# A minibinder against an enterococcal XRE family regulator

A phenylalanine on one of the target's helices is the most distinctive residue of this site, an aromatic ring set among methionine, isoleucine and leucine side chains. The target is an XRE family transcriptional regulator from Enterococcus, possibly a single domain of it, and the binder is a helical protein of 68 residues. All structures and changes in binding described here are predictions of a computational model, not observations.

Target sequence: MESNLIHSKLKMKGKNVEWLANEMTAYGQPISASTIYKKLKGEVVFKASDIKLISQLLDFNNEEIMTIFFSELVSKKTHISVERIVMNEKKY

Starting binder: MIDFDKYIDKILKNDNDLDAFREFLKEMKEQGEDDDEMYIFFRRVLKLILDDKELSSKALKIFLKNIN

Structure prediction before any mutation:
């Protein structure tokens, strides 16, 4: 996760993490600034609803969302066999 | 939990427009799966298509429209 992009976007808008927590709470997703700081450090995971609401509030496009919240998936990609990968990851 | 193998075959063969992905998300919602289960499914799909930035971006858009 590229948390520096979230910090940079907040700074560009003249806002801070406290503002983000207040806006998310006002939109019906209660959260403290402390919890957001923990999520930005990687100590707590972002939920799908967090990703959606933060992206709406900070005006992230899909490419920015992928870079910020899904960057960890890029480091492990393989194209050897998608069917083989699926079989090895199959869970009950 | 929905059988991922069924969706993988469809996605790999003919899903440039993500029709199978949309269908499976709809089925998950109809079966009462929550946003967290749909998120797990989305991440598994994303691992398979991440090399295609346009397809990955489209999948993200579809997923976000389907969660609350």
């Amino acid at each position: 996760m590229e948390s520096n992009l979230i910090h940079s976007k907040l700074k560009m808008k003249g806002k801070n993490v406290e503002w983000l927590a207040n806006e998310m709470t006002a939109y019906g997703q209660p959260i403290s600034a402390s919890t957001i700081y923990k999520k930005l450090k990687g100590e707590v995971v972002f939920k799908a609803s967090d990703i959606k609401l933060i992206s709406q509030l900070l005006d992230f496009n899909n490419e920015e969302i992928m870079t910020i919240f899904f960057s960890e998936l890029v480091s492990k990609k393989t194209h050897i066999s998608v069917e083989r990968i699926v079989m090895n990851e199959k869970k009950y | 939990m929905i059988d991922f193998d069924k969706y993988i075959d469809k996605i790999l063969k003919n899903d440039n427009d993500l029709d199978a992905f949309r269908e499976f998300l709809k089925e998950m919602k109809e079966q009462g799966e929550d946003d967290d289960e749909m998120y797990i499914f989305f991440r598994r799909v994303l691992k398979l298509i991440l090399d295609d930035k346009e397809l990955s971006s489209k999948a993200l858009k579809i997923f976000l429209k389907n969660i609350n």

The phenylalanine is the target's Phe70. In the starting model, the binder's helix 3 covers it with Tyr39, Phe42 and Leu46, while Arg43 forms a salt bridge with the target's Glu72. In the following loop, the binder's Leu50 rests on the target's Leu73 and Val74. From helix 4, Ser57 hydrogen-bonds to the target's Asn62, and Leu60 lies against Asn62, Ile65 and Met66. Near the binder's C-terminus, Leu64 and Ile67 both meet the target's Lys52.

Each mutant is made from the best design so far and compared with it. All mutations are in the binder.

## The binder's C-terminal end and its nonpolar contacts

Phe4→Gln + Leu48→Val + Leu64→Ala seems to diminish predicted affinity sharply. Of the three original residues, only Leu64 steadily touches the target, lying against Lys52 and hydrogen-bonding to it through the backbone. The mutant yields no reliable bound structure. Alanine would cover less of the lysine's aliphatic stem, but replacing Phe4 in helix 1 and Leu48 in helix 3 could also loosen the binder's own fold, so the loss cannot be assigned to one mutation.

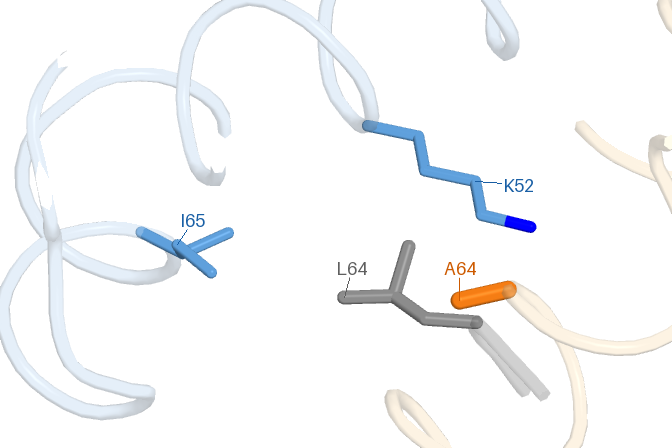
Leu64→Ala beside the target's Lys52 and Ile65, with the old side chain in gray, the new one in orange and target residues in blue. These views use one predicted model apiece and draw its polar contacts as dashes; the description keeps to bonds found in a majority of the models.

The predicted consequence of Asn68→Gln is preserved binding. The terminal asparagine only grazes the target's Lys52, and glutamine, one methylene longer, grazes both Lys52 and Gln29. Neither amide makes a firm contact, which probably explains the indifference. The starting design is retained.

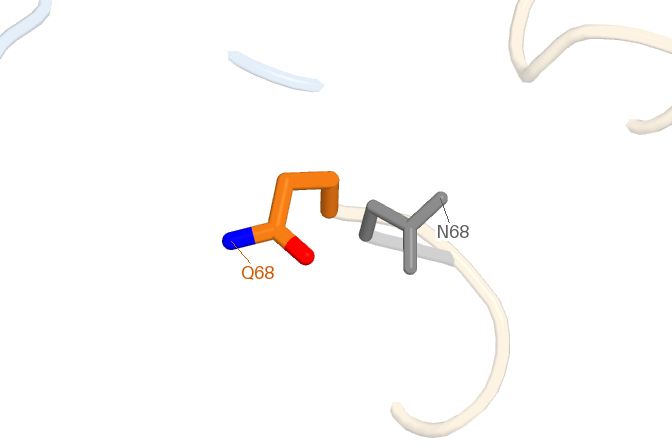
Asn68→Gln, with no target residue near enough to be drawn.

Against the target, the Asp5→Leu + Leu50→Glu mutant is predicted to perform far worse than the best design so far. Asp5, in helix 1, has no lasting contact with the target, whereas Leu50 lies on Leu73 and Val74. The model cannot place the mutant with confidence. A carboxylate may be costly beside those nonpolar residues and near the target's acidic Glu72, although the new leucine in helix 1 could also contribute.

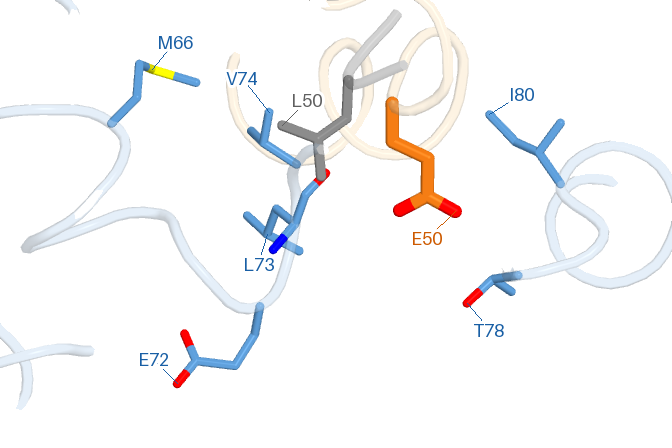
Leu50→Glu among target residues including Met66, Glu72, Leu73 and Val74.

Leu12→Lys has essentially no effect on computed binding. The leucine, in helix 1, just brushes the target's Glu83, and the lysine makes no persistent contact. An opposite charge near that glutamate thus produces no stable salt bridge, and the mutation is not kept.

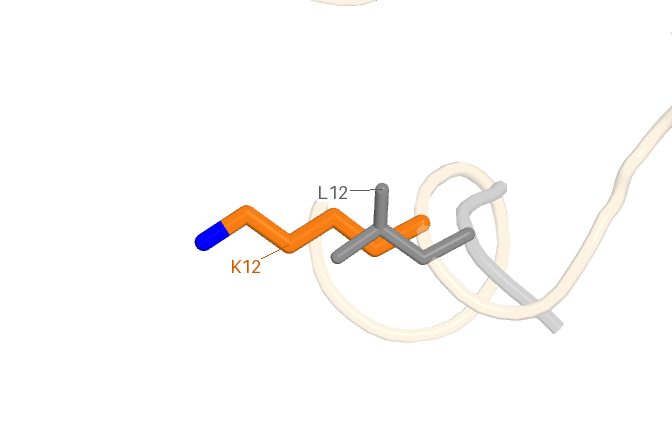
Leu12→Lys, with the old binder laid onto the new pose and no target residue close enough to show.

The model places Ser57→Asn + Asn68→Asp level with the best design so far. Ser57 makes backbone and side-chain hydrogen bonds to the target's Asn62, whereas asparagine simply rests against that residue. Asp68 touches the target's Ser49 and Lys52 only lightly. The binder shifts and its Arg43 comes to lie on Phe70, which may offset the lost hydrogen bonds. Neither mutation is carried forward.

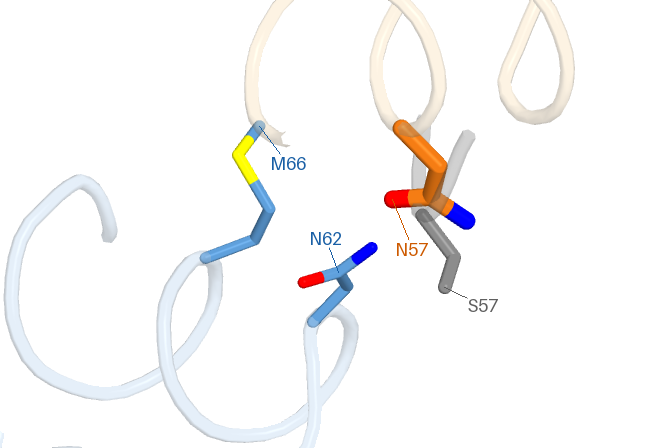
Ser57→Asn next to the target's Asn62 and Met66.

Leu46→Phe + Ser56→Ala + Leu64→Tyr seems, in the model, to diminish affinity. Leu46 reaches the target's Met66, Phe70 and Leu73, but phenylalanine keeps only the first two. Position 56 skims Met66 as either serine or alanine. Tyr64 preserves the contacts with Lys52 and adds the target's Ile51, yet the binder moves and its Leu60 loses Met66. The two larger rings may prevent the helices from seating as before, though neither is tested alone. The mutant is set aside.

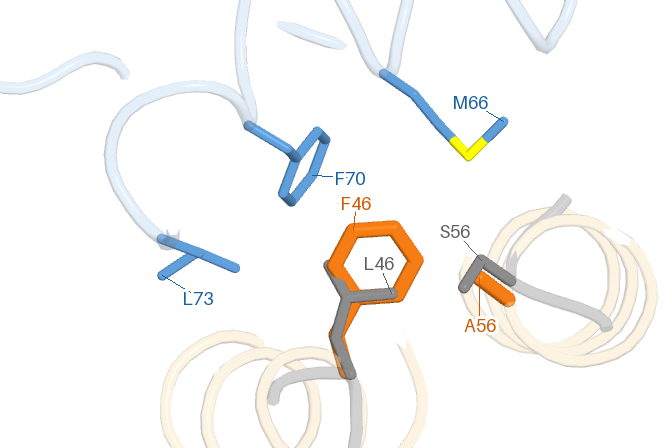
Leu46→Phe + Ser56→Ala with the target's Met66, Phe70 and Leu73.

The computed consequence of Ile67→Trp is greatly weakened binding. Ile67, in the C-terminal loop, sits against the target's Ala48 and Lys52 and makes a backbone hydrogen bond to the lysine. With tryptophan, no dependable complex emerges. Because this is a single mutation, the loss belongs to position 67, where the indole is probably too bulky for a space that suits isoleucine. The starting design remains the best so far.

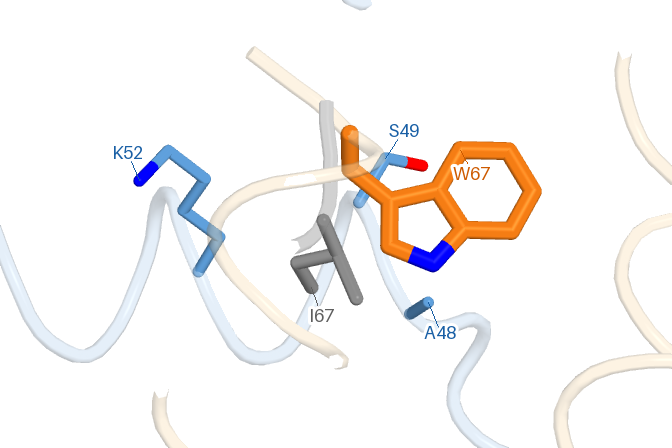
Ile67→Trp beside the target's Ala48, Ser49 and Lys52.

## Helix 3 and the patch around the target's Ala48

Against the target, the Tyr39→Leu + Leu50→Pro mutant is predicted to outperform the best design so far. Leu39 touches the same target residues as the tyrosine, Ala48, Ile51 and Phe70, while Pro50 gives up the contacts with Leu73 and Val74. The binder settles into a new position. Its Asp36 now lies against the target's Lys47 and hydrogen-bonds to the backbone of Ala48, its Arg43 hydrogen-bonds to the backbone of Phe69, and its Phe63 leaves Ala48.

The smaller leucine may let helix 3 approach more closely, and proline may stiffen the loop, but their effects are not separated. Leu50's contacts are evidently dispensable here, so their loss alone is an unlikely explanation for the earlier Glu50 mutant. Both mutations are carried forward.

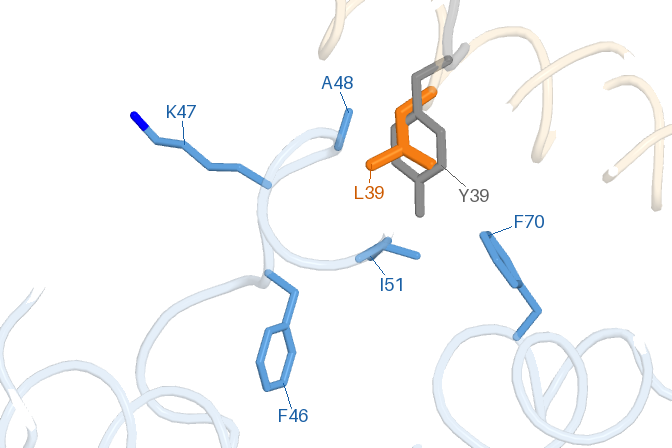
Tyr39→Leu with the target's Phe46, Lys47, Ala48, Ile51 and Phe70.

Ala20→Lys + Glu37→Asp has no appreciable effect on predicted binding. Position 20, in helix 2, stays clear of the target as either residue. Glu37, in helix 3, also lacks a steady partner, and the shorter aspartate merely brushes the target's Tyr92. The binder shifts, but neither residue forms a firm contact and the pair is not adopted.

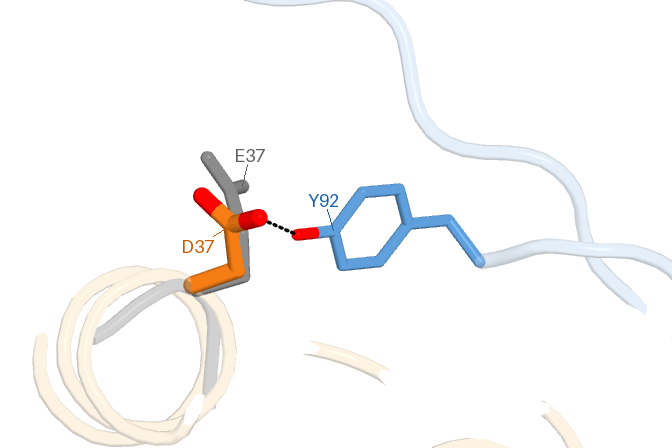
Glu37→Asp near the target's Tyr92, with the old binder superimposed on the new pose.

## Helix 4 along the target's Asn62 and Met66

The computed ranking puts Tyr7→Lys + Glu37→Asp + Lys61→Asp + Asn68→Gln above the best design so far. Lys7, Asp37 and Gln68 have no sustained contact with the target. The visible change is in helix 4, where Lys61 only grazed the target's Asn62 and Asp61 hydrogen-bonds to it. The binder's Ser57 also recovers its backbone hydrogen bond to that asparagine.

A short carboxylate is a good acceptor for an amide's NH₂ group. Since Glu37→Asp and Asn68→Gln each appeared earlier in a neutral mutant, Asp61 is a plausible source of the gain, but it is not isolated and Lys7 may matter too. All four mutations are kept.

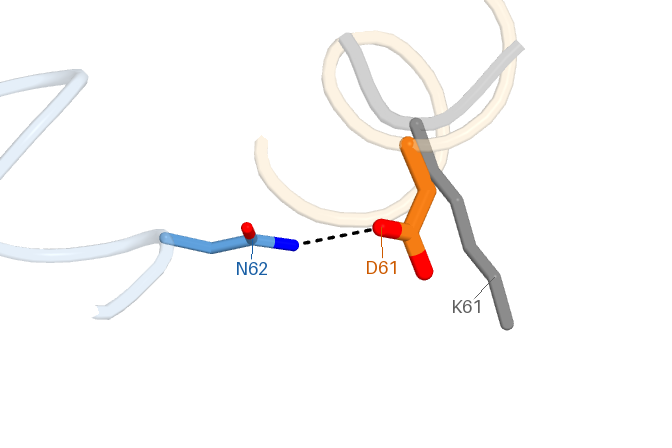
Lys61→Asp beside the target's Asn62.

Met1→Ser + Asp17→Pro + Ser56→Glu seems to enhance predicted affinity. Position 1, at the N-terminus, and position 17, in helix 2, make no regular contact with the target before or after. Ser56 skimmed the target's Met66, whereas the longer, charged glutamate forms a salt bridge with Lys77 as the binder shifts. That pairing could explain the gain, although effects of the other two mutations on the fold cannot be excluded. This mutant becomes the best design so far.

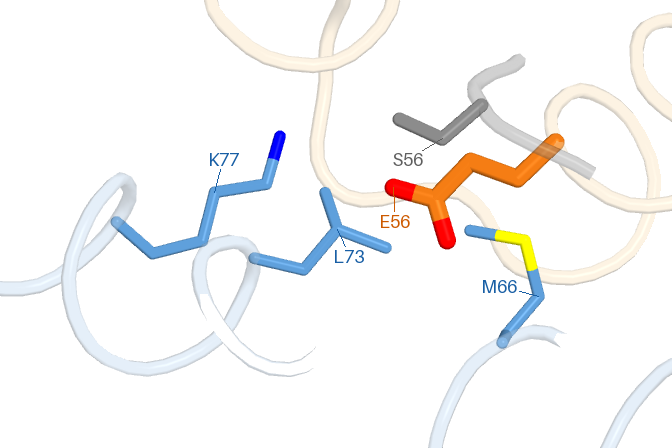
Ser56→Glu with the target's Met66, Leu73 and Lys77.

## The rim near the target's Leu73, the outer positions and the central face

The expected consequence of Lys47→Ala is preserved binding. The binder's Lys47, in helix 3, rested on the target's Leu73 at the start but now only brushes Lys76. Alanine makes similarly faint contact with Leu73 and Lys77. Removing a positive charge near two target lysines brings no evident benefit, and the lysine stays.

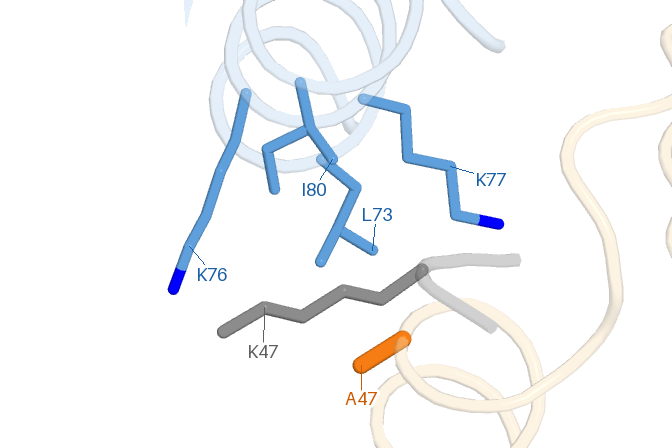
Lys47→Ala near the target's Leu73, Lys76, Lys77 and Ile80.

Against the target, the Ala59→Leu mutant is predicted to do better than the best design so far. Neither side chain at this helix 4 position makes steady contact with the target, so the contacts do not explain the result. Leucine might fill space within the binder and steady the helix that bears Leu60, but this is conjecture. The mutation is carried forward.

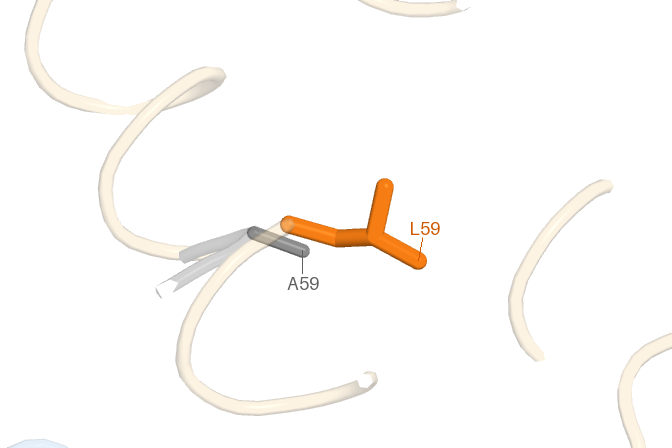
Ala59→Leu, with no target residue within drawing distance.

Lys47→Ala, made now in the Leu59 background, has no clear effect on modelled binding. The lysine grazes the target's Leu73, and alanine grazes Leu73 and Lys76. The binder's Arg43 loses its contact with Leu73 without apparent cost. Two neutral results suggest that this side chain contributes little, and the lysine is again retained.

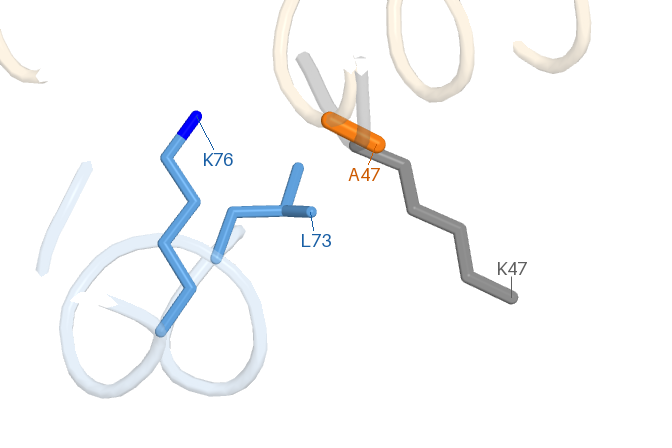
Lys47→Ala beside the target's Leu73 and Lys76.

The prediction for Asn14→Asp + Glu30→Lys places it level with the best design so far. Position 14 lies in a loop and position 30 in helix 2, and neither engages the target before or after mutation. Although the binder moves, these changes of charge appear too remote from the interface to matter. They are not kept.

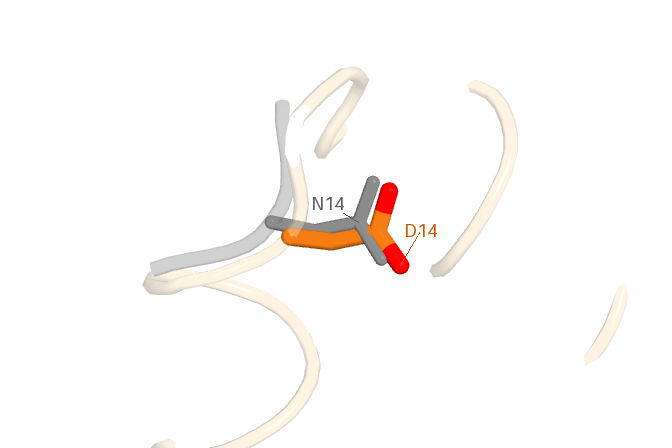
Asn14→Asp, with the old binder overlaid on the new pose and no target residue near enough to appear.

Leu39→Trp + Lys47→Trp + Asp51→Thr + Leu60→Tyr seems to diminish computed affinity severely. Leu39 had fitted against the target's Ala48, Ile51 and Phe70, and Leu60 against Asn62, Ile65 and Met66. The binder's Lys47 and Asp51 had only touched the edges of Leu73 and Lys77, respectively. The model finds no convincing bound arrangement for the mutant. Large rings at two central positions probably crowd the interface, but no single mutation can be blamed, and all four are discarded.

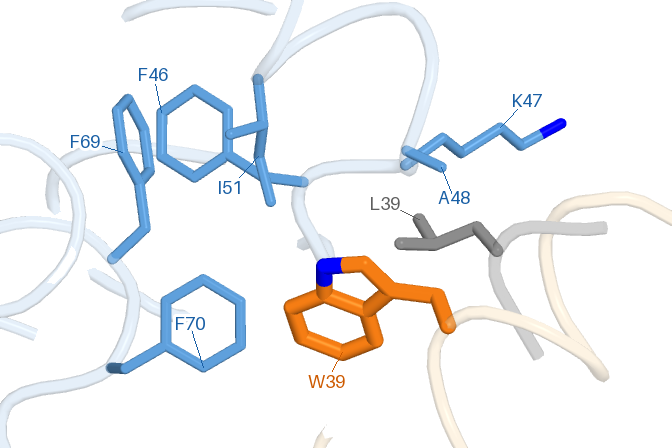
Leu39→Trp among target residues including Ala48, Ile51, Phe69 and Phe70.

## The resulting interface

The best design overall is the one completed by Ala59→Leu. It carries Met1→Ser + Tyr7→Lys + Asp17→Pro + Glu37→Asp + Tyr39→Leu + Leu50→Pro + Ser56→Glu + Ala59→Leu + Lys61→Asp + Asn68→Gln. It is predicted to bind far better than the starting design, and its interface is modelled with confidence.

Final binder: SIDFDKKIDKILKNDNPLDAFREFLKEMKEQGEDDDDMLIFFRRVLKLIPDDKELESKLLDIFLKNIQ

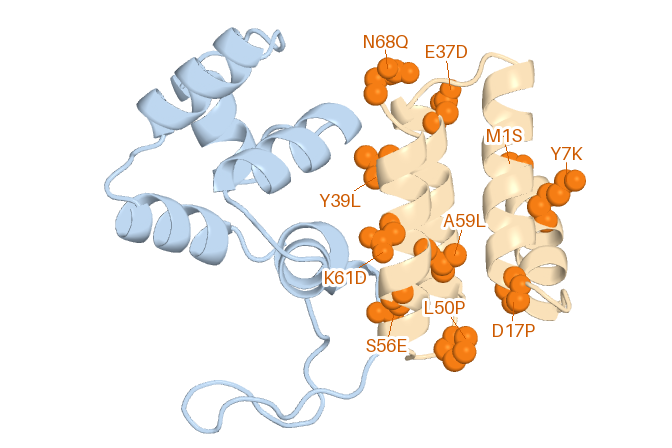
The final complex, with the target in pale blue, the binder in pale orange and side chains that differ from the start as orange spheres.

The predictions favor a binder that covers the target's nonpolar surface with side chains of moderate size. Leu39, Phe42, Arg43 and Leu46 surround the target's Phe70, Leu46 and Leu60 cover Met66, and Leu64 and Ile67 lie against Lys52. Phe42 is never varied, so its role rests on the structure alone. Larger aromatics are best avoided at 67 and, on the weaker evidence of combined mutations, at 46, 60 and 64. At 39, leucine accompanies a gain over tyrosine, while tryptophan accompanies a large loss.

Around this center, the models favor polar groups with definite partners: Asp36 and Arg43 for the target's backbone at Ala48 and Phe69, and Asp61 and Ser57 for its Asn62, although asparagine at 57 is tolerated. Glutamate at 56 also belongs to the favored set, but in the final model it lies against Met66 without the salt bridge to Lys77, so that bond should not be relied on.

Away from the main contacts, leucine is preferred to alanine at 59, and proline at 50 accompanies a gain where glutamate accompanies a large loss. The substitutions tried at binder positions 12, 14, 20 and 30, alanine at 47 and glutamine at 68 leave predicted binding about the same. What the predictions chiefly favor is a snug fit over the target's Phe70, Met66 and Ala48, with hydrogen bonds at its edges.